The target was the phosphoribosylformylglycinamidine synthase subunit PurS from a candidate-phylum bacterium.

Target sequence: MSGYLVKVLVEPRPGLLDPEGQAIERAIQELGLPEAHETSVGKLISFKLPGGSLEEVRERANWIGQKLLANPVIERFSLEVEAL

Starting nanobody, numbered sequentially along its chain: QVQLVESGGGSVQAGGSLRLSCAASGNTSNILTMGWFRQAPGKEREGVAALGVLDRTTYYADSVKGRFTVSLDNAKNTVYLQMNSLKPEDTALYYCAATWNYVGGGALNKDEYDYWGQGTQVTVSA

Predicted starting complex, target first:
Amino acid sequence: MSGYLVKVLVEPRPGLLDPEGQAIERAIQELGLPEAHETSVGKLISFKLPGGSLEEVRERANWIGQKLLANPVIERFSLEVEAL
Amino acid sequence: QVQLVESGGGSVQAGGSLRLSCAASGNTSNILTMGWFRQAPGKEREGVAALGVLDRTTYYADSVKGRFTVSLDNAKNTVYLQMNSLKPEDTALYYCAATWNYVGGGALNKDEYDYWGQGTQVTVSA
């Protein structure tokens, strides 16, 4: 059971066009929540990694996010890592 | 859930140095980027220096490169800004900021940051 679940949330950078987010926000408001704002749509990419420590796995996950999962021009990402 | 408290501001003559500190508390384990911003009266808040917490990559505004250094003491959840060769143009209210996101080249863009301190004043006299 020495492993970790990694979740990488990739989102558009603030200020960039997000047509899906804009459409979903309008739909939320039309459902009766007109105060909904700053709607964003992203991808949650999850995978498992072995490792000796949470710190090591977070560093490896950060590298994967930078190298592969997020386009550094238009996207940002955040991480959640939990021991299995 | 994250509180940021700046300290170390003050008045100094041109050519002098100051070291700012920003202590982070609360739910800090997910912070991936920390940065320093400044705002002079009548101007927009602008990025000065920033640091990726996990990879220690640093970013600097052109106006401060070679004079300012950002660093992190992870054991104390504290980011520092060492400001050398200060100029009157550096006079501003300096803010610490943090986000849970890795933002890369956007690290000096204020819109990338979610948590902000109250600011500490730096005044540089001729």

All structures and outcomes here came from computed models of the interface, and no affinity was measured.

The first step applied L54W/Y102F/G105L to the starting nanobody, which served as the reference. In CDR2, L54 lay against target R58 and N62. In CDR3, Y102 hydrogen-bonded to target Q66, packed against Q66 and F77, and paired its backbone with that of F77, while G105 only grazed target R13. By the model, the variant was far less likely to bind, and it was discarded. It could not be placed reliably on the target. Added bulk at 54 or 105 may have been hard to accommodate, but the effects of the three edits could not be separated.

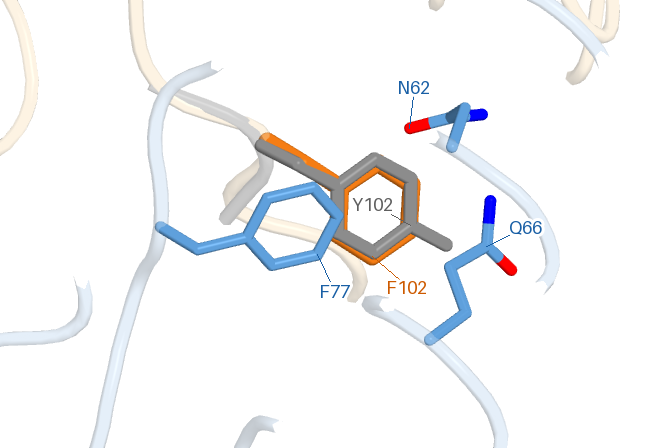
Y102F is shown near target N62, Q66 and F77, with the old side chain gray, the new one orange and target residues blue. These views use one predicted model apiece and draw its polar contacts as dashes; the description keeps to bonds found in a majority of the models.

Next came L54Q alone, which put a polar amide in place of the leucine touching target R58 and N62. The edit was computed to be unfavorable, so leucine stayed. No dependable bound structure emerged. Arginine has a nonpolar stem beneath its charged tip, and glutamine was perhaps a poorer partner for that surface than leucine.

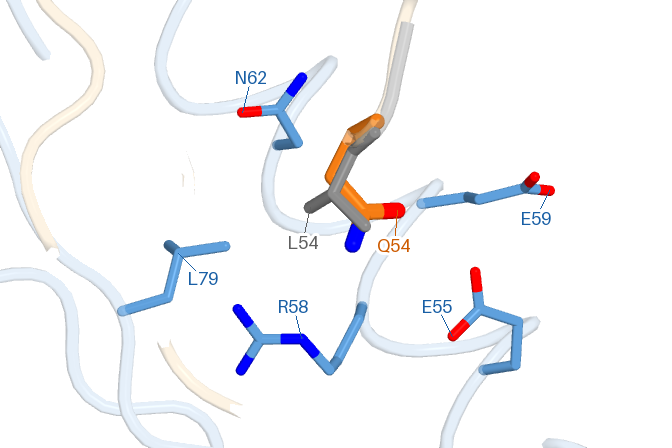
L54Q is shown with target E55, R58, E59, N62 and L79.

L54Y/N101L/V103Y then altered CDR2 and CDR3 together. Besides the contacts of L54 with target R58 and N62, this step involved N101, which rested on target R76 and F77, and V103, whose backbone hydrogen-bonded to target R13. The combination was computed to be strongly unfavorable and was dropped. With its position on the target uncertain, there were no new contacts to inspect, and no single edit could be blamed.

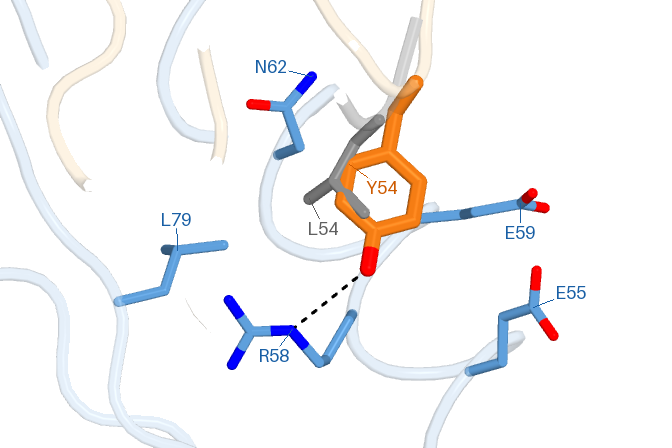
L54Y is shown among target E55, R58, E59, N62 and L79.

In CDR1, L32Q replaced a leucine that packed against target L79. The model made this variant less likely to bind, and the reference was unchanged. The complex was too uncertain to interpret. Two leucines in contact shield each other from water, whereas an amide buried against leucine gives up water without gaining a hydrogen-bond partner, which may explain the loss.

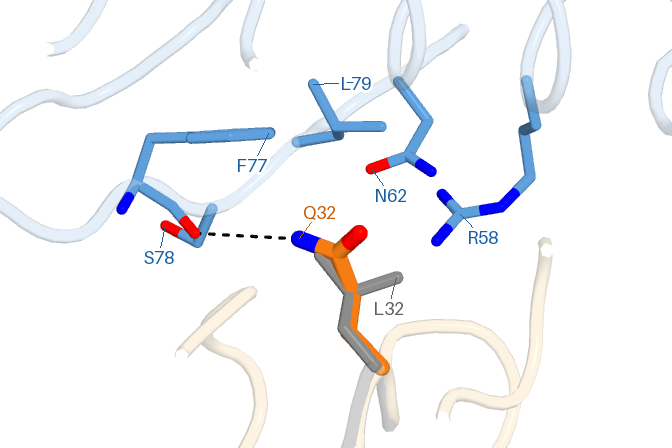
L32Q is shown with target R58, N62, F77, S78 and L79.

The following step took L54Y by itself, again replacing the leucine against target R58 and N62. It was computed to be about neutral and was not adopted. The tyrosine hydrogen-bonded to target E55 and R58 and packed along E55, R58, E59 and N62, while binder L32 gained contact with target F77. A broader footprint thus brought no predicted gain, possibly because exposed polar groups are already well satisfied by water. The result also suggested that the earlier loss with L54Y/N101L/V103Y involved the CDR3 edits, alone or in combination with the tyrosine.

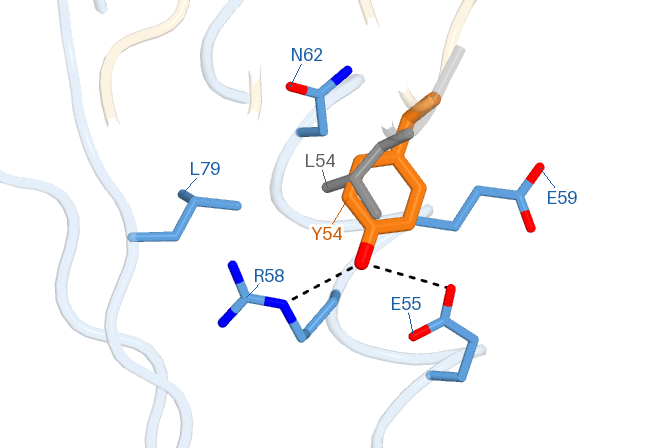
The single edit L54Y is shown beside target E55, R58, E59, N62 and L79.

E112L removed the charge from a CDR3 glutamate that formed salt bridges with target R13 and R76 and lay against P14. The resulting nanobody was less likely to bind, by the model, and was set aside. It had no well-defined placement. Leucine might cover a proline, but it cannot pair with arginines, so the missing negative charge was the likely cause.

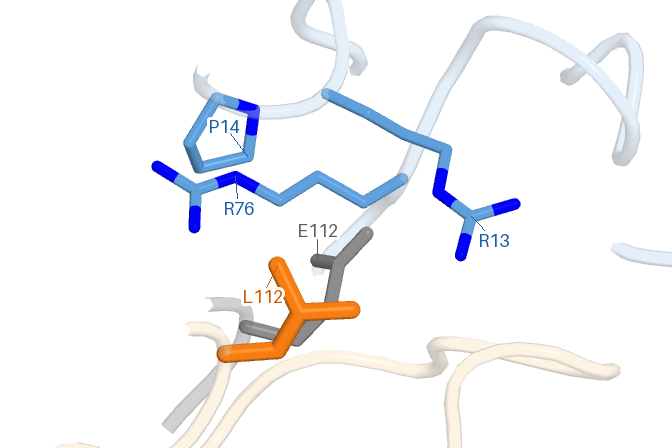
E112L is shown with target R13, P14 and R76.

E112D shortened the same residue, the partner of target R13, R76 and P14, by one methylene group. The modelled likelihood of binding stayed about the same, and glutamate was retained. Aspartate kept the salt bridge to R13 and the contact with P14 but no longer bridged to R76. The backbone hydrogen bond from binder V103 to target R13 also disappeared, as did the packing of binder D111 on P14. Taken with the leucine result, this suggested that an acidic group mattered more here than its exact reach.

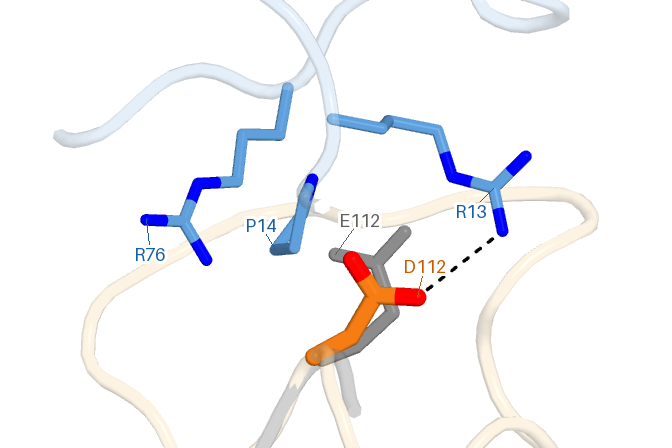
E112D is shown with target R13, P14 and R76.

L32H put an imidazole ring in place of the leucine against target L79. This edit was computed to be unfavorable and was not kept. The model could not settle on a bound arrangement. Histidine, like glutamine, brings polar atoms to a hydrocarbon contact, so both results pointed to a preference for a nonpolar side chain at 32.

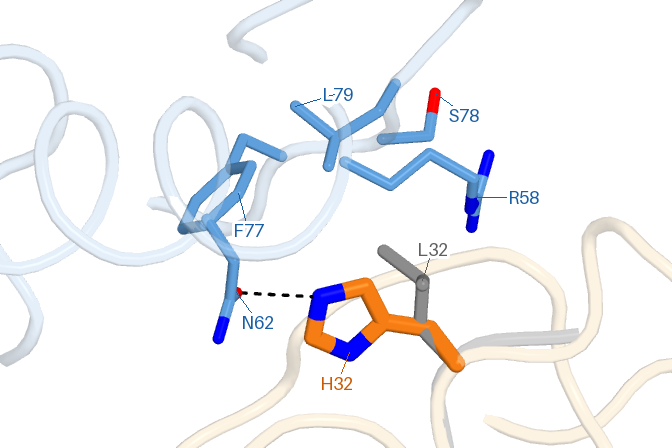
L32H is shown near target R58, N62, F77, S78 and L79.

N101Y enlarged the CDR3 residue that rested on target R76 and F77. By the model, the nanobody became more likely to bind, and this variant became the reference. The tyrosine kept both contacts, extended its packing to target E11 and S78, and hydrogen-bonded to E11. Binder V103 now touched target R76, although binder D111 left P14. Tyrosine probably suited this site because its ring could cover the surface of the target's strands while its hydroxyl reached a carboxylate.

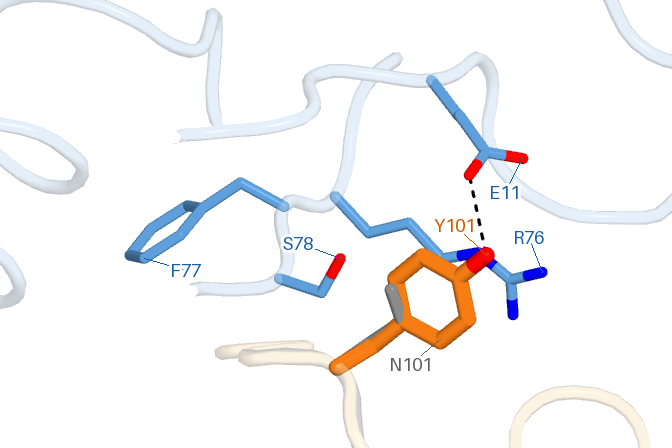
N101Y is shown with target E11, R76, F77 and S78.

On this new reference, L54F exchanged the leucine against target R58 and N62 for a plain aromatic ring. The variant was less likely to bind in the model, so L54 remained. Phenylalanine packed on target R58, E59 and N62, and binder L32 reached target F77, but binder V103 lost its contact with R76. These changes did not clearly explain the outcome. A ring at 54 may have carried a cost that tyrosine offset through its hydroxyl, though the two edits were made on different references.

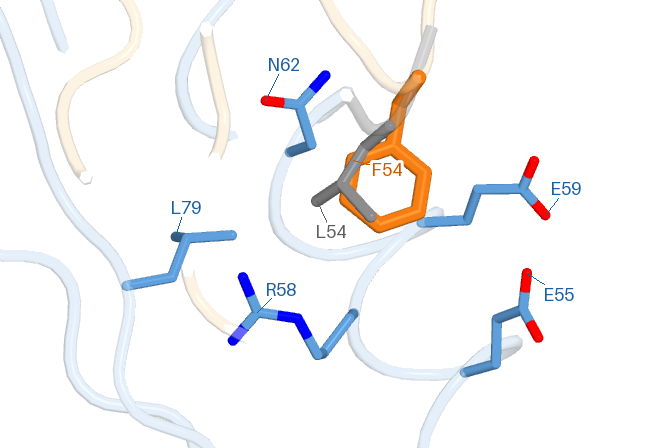
L54F is shown with target E55, R58, E59, N62 and L79.

V103T replaced a valine that packed on target R76 and made a backbone hydrogen bond to R13. The computed effect was essentially neutral, and the reference kept its valine. Threonine, similar in shape but more polar, preserved the backbone bond and lost the packing on R76. That side-chain contact therefore seemed to contribute little.

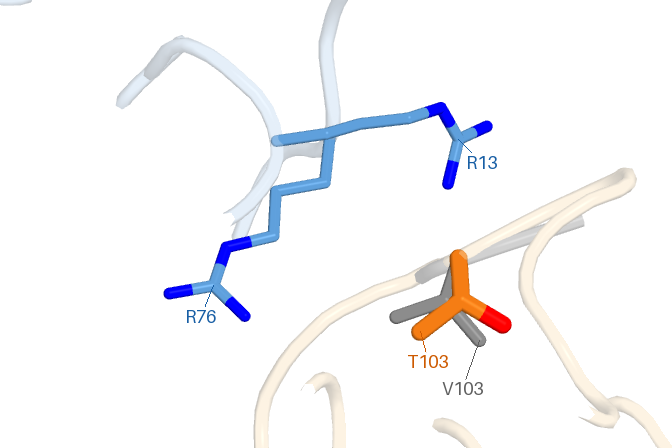
V103T is shown beside target R13 and R76.

Y102W/V103T/N109D combined three CDR3 edits. Y102 had hydrogen-bonded to target Q66, packed on Q66 and F77, and paired with the F77 backbone. V103 had contacted target R13 and R76, while N109 had no persistent partner. Together the edits were computed to be favorable, and all three were carried forward. W102 gave up the hydrogen bond to Q66 but kept the packing and backbone pairing, and it also reached target P72. T103 only brushed target R13, E75 and R76, D109 barely reached R13, and binder L32 gained contact with target F77. The larger indole may have covered the patch more fully, and the added negative charge may have suited the nearby arginines. V103T alone had been neutral, but neither of the other edits was isolated, so the gain belonged to the set.

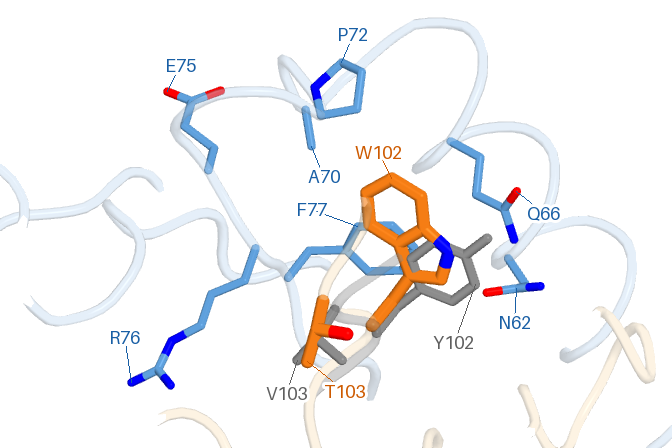
Y102W and V103T are shown with target N62, Q66, A70, P72, E75, R76 and F77.

W100K replaced a CDR3 tryptophan that made only glancing contact with target F77 and S78. The model judged this variant more likely to bind, and it took over as the reference. Lysine packed against S78, and binder D109 formed a salt bridge with target R13, while a hydrogen bond between binder N30 and target R58 was lost. The lysine made no salt bridge to the target itself. Its benefit may have been indirect, with a flexible side chain letting the loop settle more comfortably than a bulky, poorly engaged ring had.

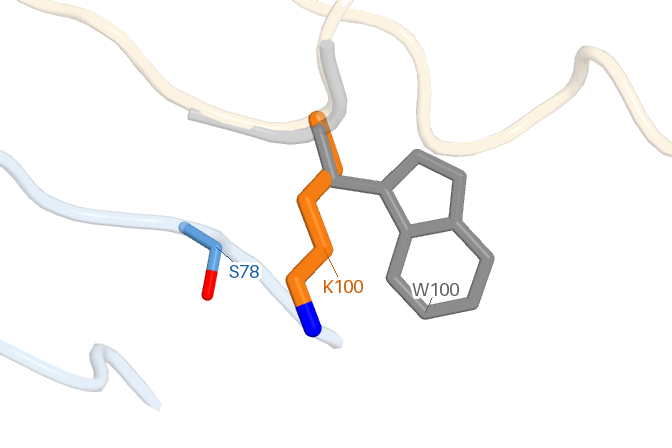
W100K is shown beside target S78.

S29L changed a CDR1 residue whose backbone hydrogen-bonded to target R58. By the model, binding was about as likely as before, and serine was kept. Leucine preserved the bond and added packing against the target's own L54. The backbone interaction evidently tolerated a different side chain, while the extra nonpolar contact was perhaps too peripheral to matter.

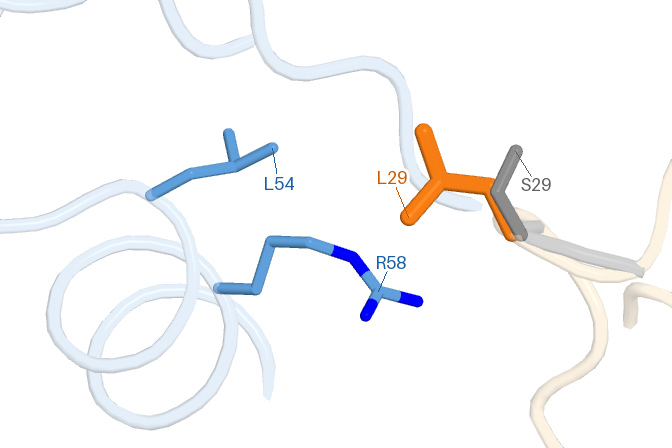
S29L is shown with target L54 and R58.

Y101S/G106F/D111G redistributed bulk within CDR3. Y101 had hydrogen-bonded to target E11 and packed on E11, R76, F77 and S78, whereas G106 had only skimmed target R13, and D111 had lightly touched P14 and R76. The set was computed to be unfavorable and was rejected. S101 retained only the contact with R76, and binder K100 lost its packing on S78. F106 packed on target R13 and V73, G111 remained marginal, and binder E112 gained a backbone hydrogen bond to R76. Losing the tyrosine was a plausible cause, given the earlier benefit of N101Y, but the other edits could have contributed.

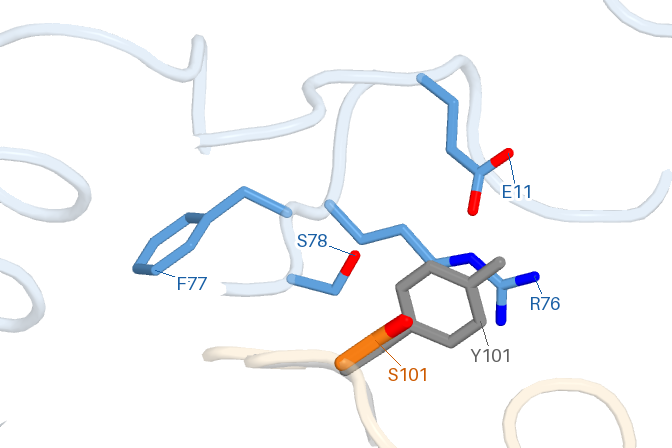
Y101S is shown with target E11, R76, F77 and S78.

T28I altered a CDR1 threonine with no lasting contact to the target. It was computed to make little difference and was not adopted. Isoleucine found no steady partner either, as might be expected for a position outside the interface.

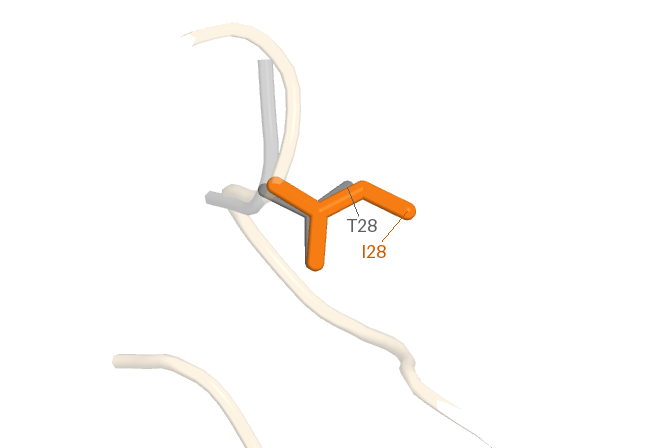
T28I is shown with no target residue close enough to be drawn.

The best design carried W100K/N101Y/Y102W/V103T/N109D, all in CDR3. By the model it was far more likely to bind than the starting nanobody, although its predicted interface was only moderately confident.

Its sequence was: QVQLVESGGGSVQAGGSLRLSCAASGNTSNILTMGWFRQAPGKEREGVAALGVLDRTTYYADSVKGRFTVSLDNAKNTVYLQMNSLKPEDTALYYCAATKYWTGGGALDKDEYDYWGQGTQVTVSA

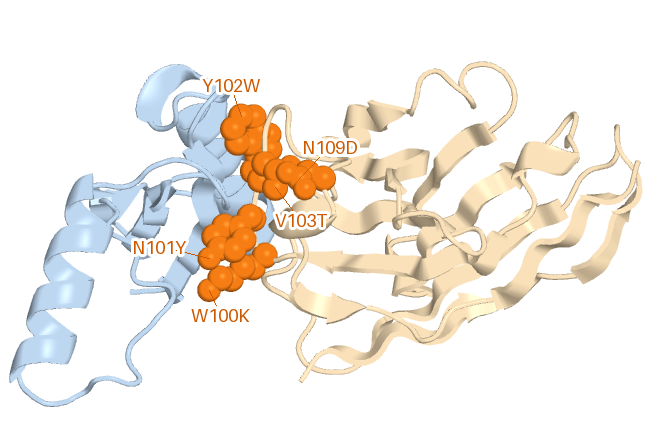
The whole final complex is shown with the target pale blue, the binder pale orange and the side chains that differ from the start as orange spheres.

For this target, the predictions favored a CDR3 lying along the strand that carries target R76, F77 and S78. At binder position 101 they favored tyrosine, which covered that strand and hydrogen-bonded to target E11. Position 102 held an aromatic residue against target Q66 and F77, with its backbone paired to F77, and tryptophan there was part of a favorable set. Lysine was preferred to tryptophan at 100. Near target R13 and R76, the predictions favored an acidic residue at binder position 112, either glutamate or aspartate, and the best design supplied a further salt bridge from D109.

Outside CDR3, the model favored nonpolar leucine at binder position 32, against target F77 and L79. Nothing tried improved on leucine at 54, against target R58 and N62, although tyrosine was tolerated. Binder D55, never edited, hydrogen-bonded to target Q66, and the backbone at 29 bonded to R58, while the side chains at 28, 29 and 103 appeared to matter little. The predictions argued against polar replacements at 32, glutamine or phenylalanine at 54, removing the charge at 112 and, less directly, shrinking the tyrosine at 101.